# Fitting a helical minibinder to a cupin surface

A surface that mixes acidic, basic and nonpolar groups poses a chemical problem: a binder must cover the nonpolar patches while finding partners for the polar groups it takes out of water. The target here, a cupin or possibly one domain of it, presents such a surface to an 87-residue minibinder.

Target sequence: MKAMSTETASLQKRSFNQPDEVRAAGSNGEGRIVGLHGVNFAQVSLQPGWKWSESVKPIAKTDSCQAAHHGVVVSGRLHTVMNDGTQEELGAGDIYYIAPGHDAWVVGNEAYVAVDIVADDKWAKPA

Starting binder: MSLRERMEEVKDLVYDIARELRRRGQYELAEFLMRKGKRLSRGIDENAVDGMFLADYYFAAERVKERAPPEQAERLKRMVRELIDAL

In silico complex, binder last:
């Protein structure tokens, strides 16, 4: 057997069109998870009208979204409100950290698309 | 039955549905559920399963429902909903 684990390609490409896993964010949002060279990426896609407390909370039954997020917005706008009342609206080109304990919703009629950097099994997982 | 035992039952059903999907030639959906089963196994072992974690399995059942045995898909949704309510 050739030891493929000791051979690393110097250039690697993957696509969110062929994800390792798809995780739902309600019926109108999703994350497509792709691992590449020891890093997990998630493409987050949320449709207009998506709001965590309406789209996810009725099934998840937690008081607020407990996922932590690091990433960058590709397109669209997302309003985020933290449990402590801090608020911010994210748009294309913004880089963000969102702590556990928040609600969020898509602003306007454009889908929200962002790329999260995800540690193993932490996307949509409480801190 | 403990919450852990109920989570194990959800995992077993996820794998049962995946095997049936494979038998029906639905290989992409079967692989999708196999990955979900492996994630749940790790979550149980790490004590990391909460309502948001489990909600993903409710929506996974929705995704496969038109190709899976309808009673298995509905049972998965019900088991997950009841488990979330018990947390």
């Amino acid at each position: 057997m050739k030891a493929m684990s000791t051979e690393t390609a110097s250039l690697q490409k993957r696509s969110f069109n062929q994800p390792d896993e798809v995780r739902a964010a309600g019926s109108n949002g999703e994350g497509r998870i792709v691992g590449l060279h020891g890093v997990n990426f998630a493409q987050v896609s949320l449709q207009p009208g998506w709001k965590w407390s309406e789209s996810v909370k009725p099934i998840a039954k937690t008081d607020s979204c407990q996922a932590a997020h690091h990433g960058v917005v590709v397109s669209g706008r997302l309003h985020t409100v933290m449990n402590d009342g801090t608020q911010e609206e994210l748009g294309a080109g913004d880089i963000y950290y969102i702590a556990p304990g928040h609600d969020a919703w898509v602003v306007g009629n454009e889908a929200y698309v962002a790329v999260d950097i995800v540690a193993d099994d932490k996307w949509a997982k409480p801190a | 039955m403990s919450l852990r035992e109920r989570m194990e039952e959800v995992k077993d059903l996820v794998y049962d549905i995946a095997r049936e999907l494979r038998r029906r030639g639905q290989y992409e959906l079967a692989e999708f559920l196999m990955r979900k089963g492996k994630r749940l196994s790790r979550g149980i072992d790490e004590n990391a399963v909460d309502g948001m974690f489990l909600a993903d399995y409710y929506f996974a059942a929705e995704r496969v429902k038109e190709r899976a045995p309808p009673e298995q898909a509905e049972r998965l949704k019900r088991m997950v909903r009841e488990l979330i309510d018990a947390l």

All structures and outcomes are computed, so each verdict reflects a predicted interface and not an experiment.

At the start, binder helix 2 faces a charged target strand running from Asp20 to Ala24. Binder helix 3 reaches the end of that strand and the target's Trp52, Ile59 and Ala60, while helix 4 meets target Ile59 to Lys61. Each round is built on and compared with the reference, the best design so far.

## Round 1: R39A and I84M

R39A with I84M gives a large predicted loss. In the reference, binder Arg39 lies against target Arg23 despite their like charges, and binder Ile84 rests on target Ile59, Ala60 and Lys61. The variant cannot be placed reliably, so its contacts cannot show which substitution is responsible.

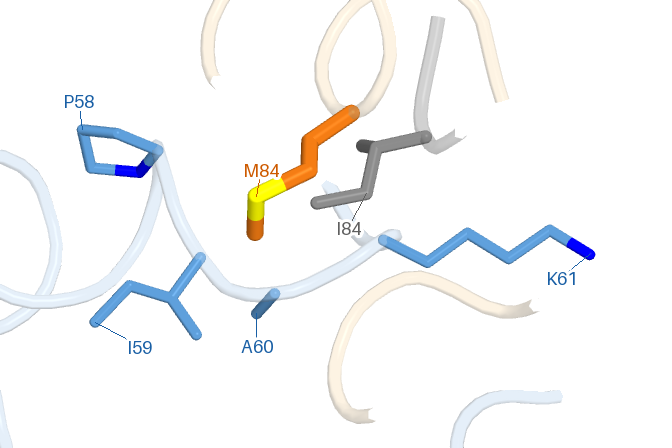
I84M near target Ile59, Ala60 and Lys61, with the old side chain in gray, the new one in orange and target residues in blue. In every panel, a dashed line is a polar contact in that particular model; the text counts only contacts that most of the models share.

## Round 2: M52Q and I84V

M52Q with I84V ranks higher and becomes the reference. Binder Met52 lay against target Trp52, Cys65 and Gln66; glutamine keeps the tryptophan contact and adds a hydrogen bond to it. The smaller binder Val84 retains only target Lys61, which also gains a salt bridge to binder Asp85. Either new polar pairing could explain the gain.

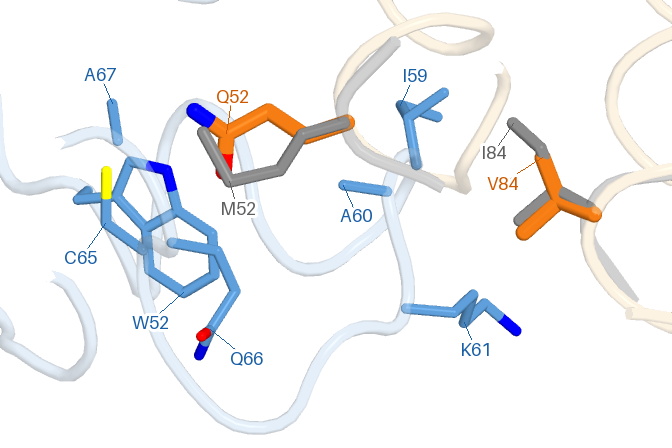
M52Q and I84V with target Trp52, Ile59, Lys61, Cys65 and Gln66.

## Round 3: Q52K and D56S

Q52K with D56S is strongly disfavored by the calculation and yields no dependable pose. Binder Gln52 was hydrogen bonded to target Trp52, while binder Asp56 lay against target Arg23 and bonded to the backbone of target Ala24. The lysine side chain cannot accept a hydrogen bond and serine has less reach, so either change could remove an anchor.

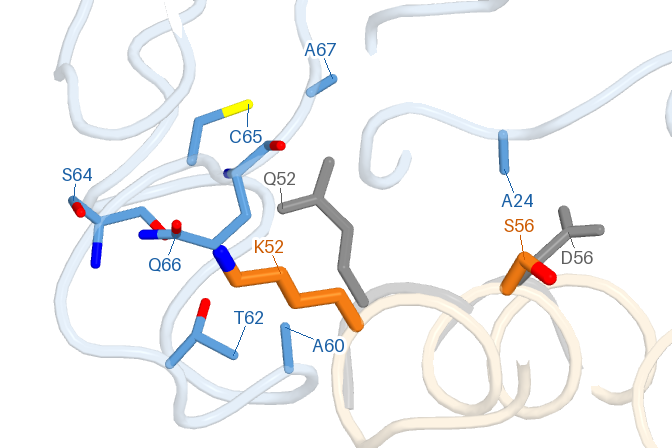
Q52K and D56S, laid onto the reference pose, near target Ala24, Cys65 and Gln66.

## Round 4: E46R

E46R leaves the ranking about level and is not kept. Binder Glu46 has no consistent partner in the reference, and arginine only grazes target Pro126 and Ala127. Binder Arg42 gains a salt bridge to target Glu21, without evident net benefit. Position 46 appears peripheral.

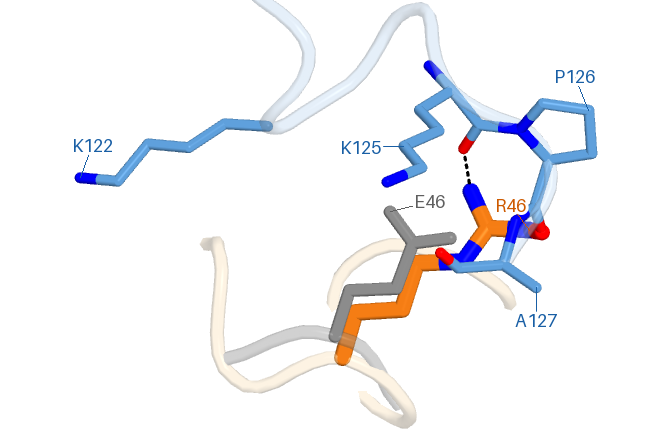
E46R beside target Lys122, Lys125, Pro126 and Ala127.

## Round 5: F32Y and Y58S

F32Y with Y58S ranks far lower, and its placement is uncertain. Binder Phe32 only brushed target Val22, whereas binder Tyr58 covered target Ile59. Removing a ring from that nonpolar patch is a plausible cause, although the added hydroxyl at position 32 may contribute.

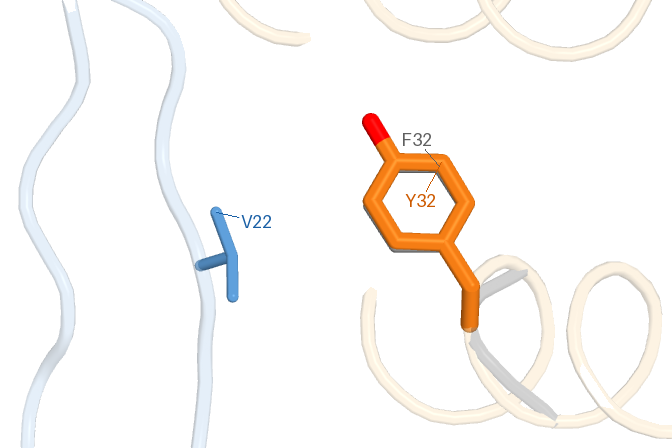
F32Y, superimposed on the reference pose, beside target Val22.

## Round 6: K38E and R42W

K38E with R42W brings a predicted gain, and both are carried forward. Binder Lys38 had no regular contact, and binder Arg42 scarcely reached target Trp123. Now Glu38 rests on that tryptophan, and Trp42 lies along target Asp120, Asp121 and Lys122. A broad indole ring can cover the backbone and side-chain carbons of even a charged loop. Binder Arg35 also gains a salt bridge to target Asp20 and contact with target Trp123.

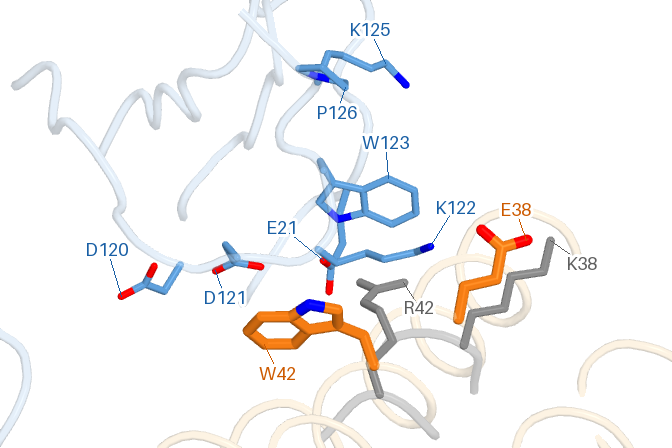
K38E and R42W with target Glu21 and Asp120 to Trp123.

## Round 7: K36R and V84D

Combining K36R and V84D produces a large predicted loss, with no trustworthy pose. Binder Lys36 formed a salt bridge with target Glu21 and a hydrogen bond to the backbone of target Val22; binder Val84 touched target Lys61. Arginine keeps the charge but alters the bonding geometry, and aspartate replaces a nonpolar contact with a charge. Either could be costly.

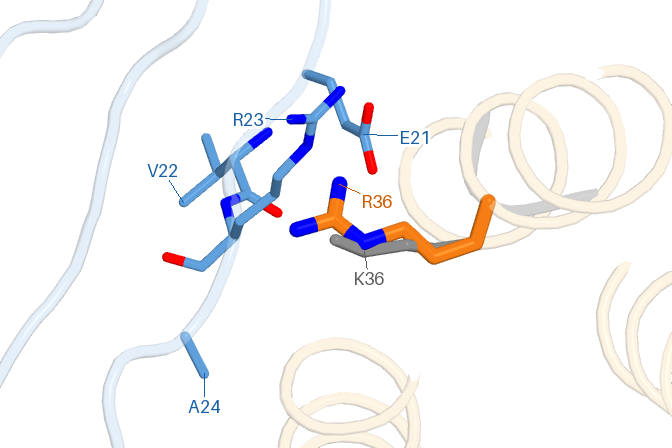
K36R, overlaid on the reference pose, beside target Glu21 to Ala24.

## Round 8: R35L and R39F

With R35L and R39F, the design ranks much lower. Binder Arg35 held target Asp20 through both a salt bridge and a backbone hydrogen bond; leucine can form neither and hardly reaches it. Binder Phe39 keeps target Glu21 but trades target Arg23 for Trp123. Meanwhile, binder Glu38 loses target Trp123, and binder Trp42 loses target Asp120 and Asp121, suggesting a disturbance along the helix.

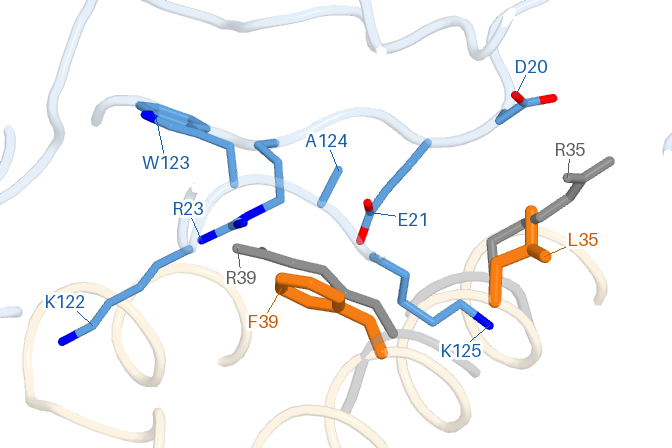
R35L and R39F with target Asp20, Glu21, Arg23 and Trp123.

## Round 9: R35Y and W42H

R35Y with W42H is heavily disfavored. Binder Tyr35 contacts target Asp20, Glu21 and Lys125 but lacks arginine's salt bridge and hydrogen bond. Binder His42 only skims target Lys122 and Ala124, where tryptophan covered three loop residues. Both changes may contribute.

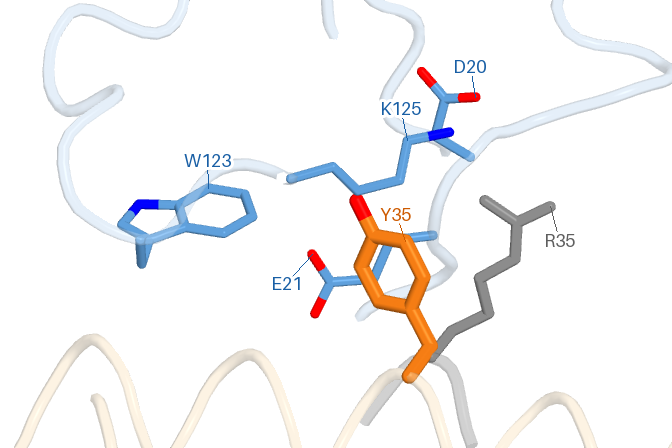
R35Y among target Asp20, Glu21, Trp123 and Lys125.

## Round 10: W42R

W42R alone gives a predicted loss. Binder Arg42 gives up the contacts with target Asp120 to Lys122 and only brushes target Glu21, while binder Arg35 loses its salt bridge to target Asp20. Because binder Glu38 remains, this reversal isolates a contribution from tryptophan. Broad packing seems to suit this position better than a flexible positive charge.

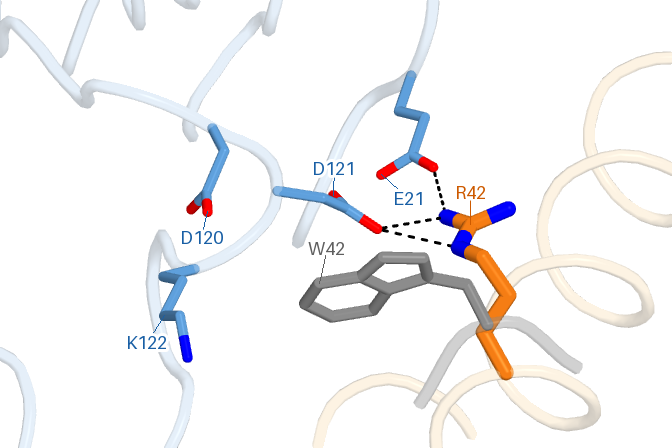
W42R with target Glu21, Asp120, Asp121 and Lys122.

## Round 11: K36R and F59I

K36R with F59I falls far below the reference and has no reliable placement. Binder Lys36 engaged target Glu21 and Val22, while binder Phe59 spanned target Ala24, Gly26 and Ile59. A shorter, branched side chain may not bridge that gap, but its effect cannot be separated from that of K36R.

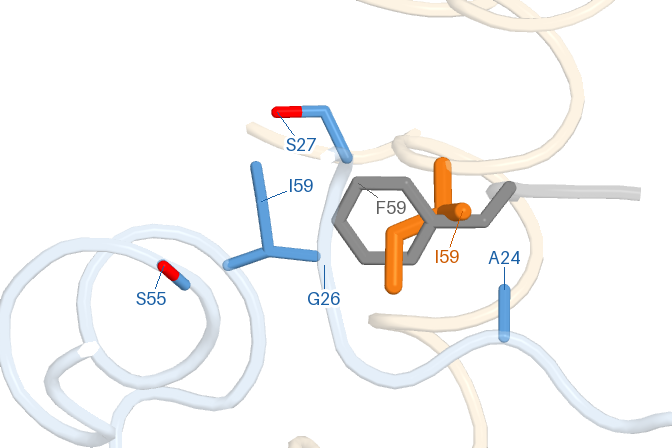
F59I near target Ala24, Gly26, Ser55 and Ile59.

## Round 12: E38A and F59I

For E38A with F59I, the predicted loss is large and the pose unresolved. The substitutions remove the binder glutamate that rested on target Trp123 and the ring that spanned target Ala24 and Ile59. Two losses involving F59I suggest that the ring matters, though neither tests it alone.

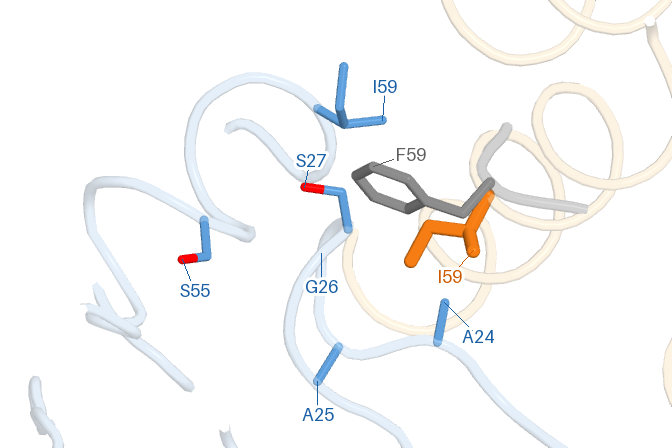
F59I, laid onto the reference pose, with target Ala24 to Ser27 and Ile59.

## Round 13: G51R

G51R is favored by the calculation and joins the reference. Binder Gly51 made only glancing contact with target Ala60. Arginine hydrogen bonds to the backbone of target Lys61 and lies against target Thr62, plausibly extending the interface through its reach. Neighboring binder Gln52 exchanges its hydrogen bond to target Trp52 for one to the backbone of target Gln66, and settles against that residue and target Cys65.

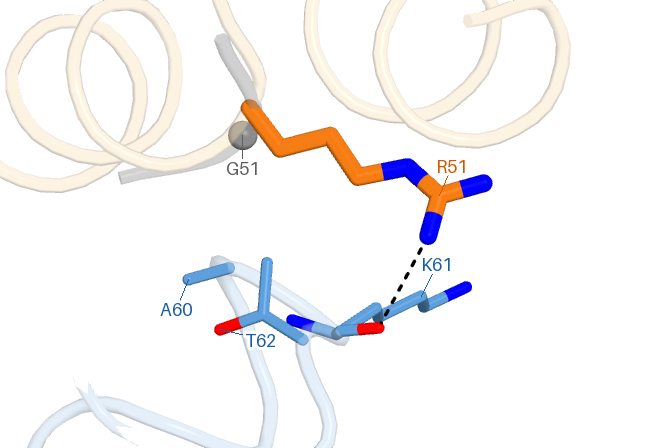
G51R beside target Ala60, Lys61 and Thr62.

## Round 14: R51V

R51V ranks far lower, leaving no credible pose. Valine cannot reproduce binder Arg51's reach toward target Lys61 and Thr62. Yet glycine supported a defined complex, so lost contacts are an incomplete explanation. A β-branched side chain may also fit this helical position poorly.

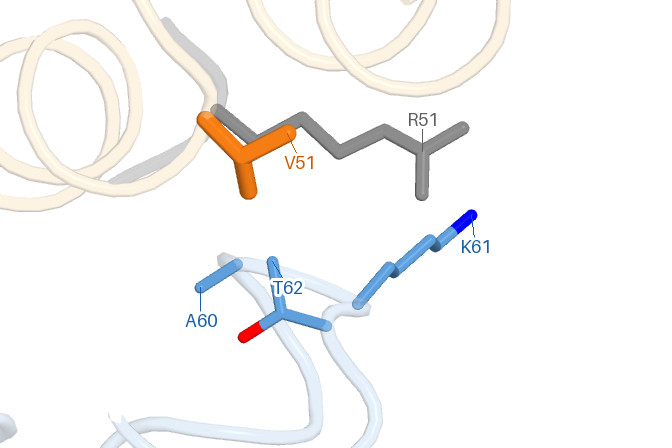
R51V, superimposed on the reference pose, beside target Ala60, Lys61 and Thr62.

## Round 15: R39L and Y58E

R39L with Y58E is strongly disfavored, and the complex is poorly defined. In this reference, binder Arg39 contacts target Glu21 and Arg23 and forms a salt bridge with target Asp121, which leucine cannot do. Glutamate at binder position 58 would offer a charge to nonpolar target Ile59 in place of a ring. Either mismatch could explain the loss.

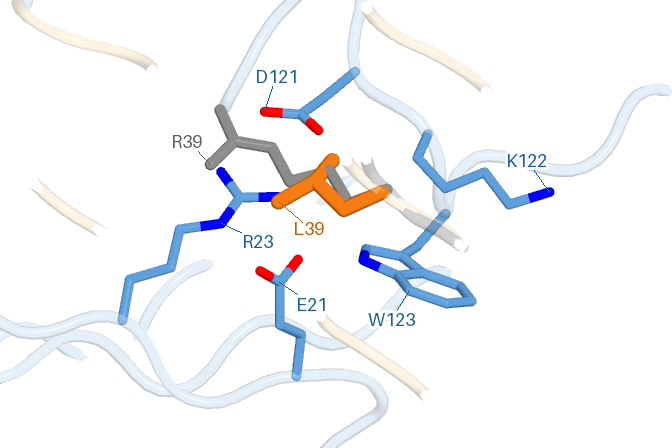
R39L, overlaid on the reference pose, with target Glu21, Arg23 and Asp121.

## Round 16: E38F and R39K

Together, E38F and R39K cause a large predicted loss without a settled pose. Lysine preserves binder Arg39's charge but may not reproduce its contacts with target Glu21, Arg23 and Asp121. Alternatively, phenylalanine may crowd target Trp123 where binder Glu38 fitted.

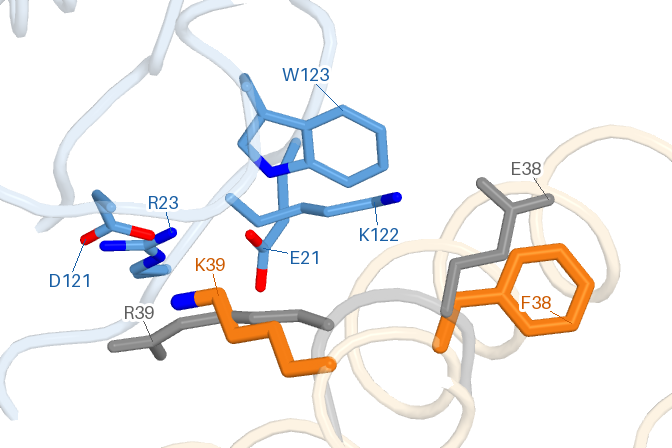
E38F and R39K, laid onto the reference pose, with target Glu21, Arg23, Asp121 and Trp123.

## Round 17: R39Y and D56W

R39Y with D56W ranks much lower and cannot be positioned with confidence. Binder Arg39 and Asp56 both touched target Arg23, the first also pairing with target Asp121 and the second with the backbone of target Ala24. Two bulky rings probably sacrifice those polar interactions and may crowd the strand.

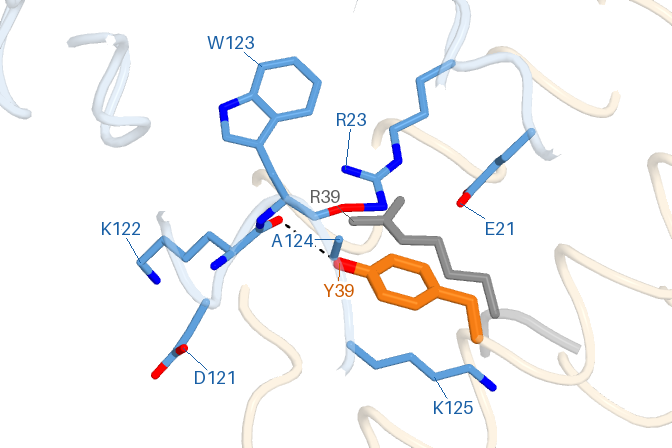
R39Y near target Glu21, Arg23, Asp121 and Trp123.

## What the target asks of a binder

The best design is the round 13 reference, carrying K38E, R42W, G51R, M52Q and I84V. It ranks far above the start, and its interface is confidently predicted.

Final binder: MSLRERMEEVKDLVYDIARELRRRGQYELAEFLMRKGERLSWGIDENAVDRQFLADYYFAAERVKERAPPEQAERLKRMVRELVDAL

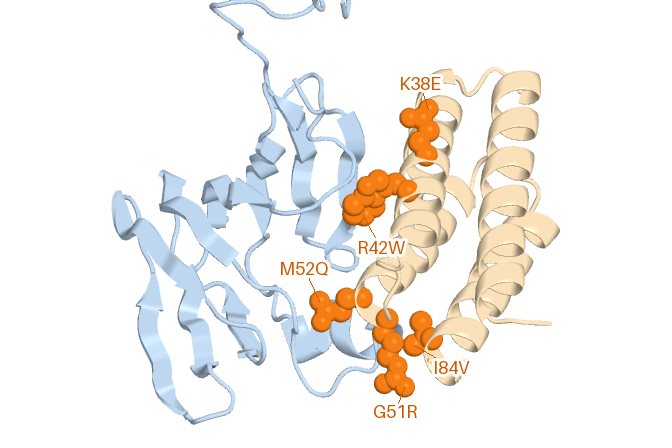
The final complex, with the target in pale blue, the binder in pale orange and side chains that differ from the start as orange spheres.

On binder helix 2, the predictions favor Arg35, Lys36 and Arg39 facing the target's acidic Asp20, Glu21 and Asp121, with binder Glu38 and the broad ring of Trp42 against the target loop from Asp120 to Trp123. On helix 3, they favor hydrogen-bonding residues, Arg51, Gln52 and Asp56, directed at target backbone, while the binder's small Ala55 and aromatic Tyr58 and Phe59 surround target Ile59. On helix 4, nonpolar Val84 and acidic Asp85 meet target Lys61.

Single substitutions support binder Trp42 over arginine and Arg51 over glycine or valine; the other preferences rest on paired changes or modelled contacts alone. With that caution, the predictions argue against replacing the binder's charged anchors with hydrophobic groups, removing its rings at positions 58 and 59, or assuming that lysine and arginine are interchangeable.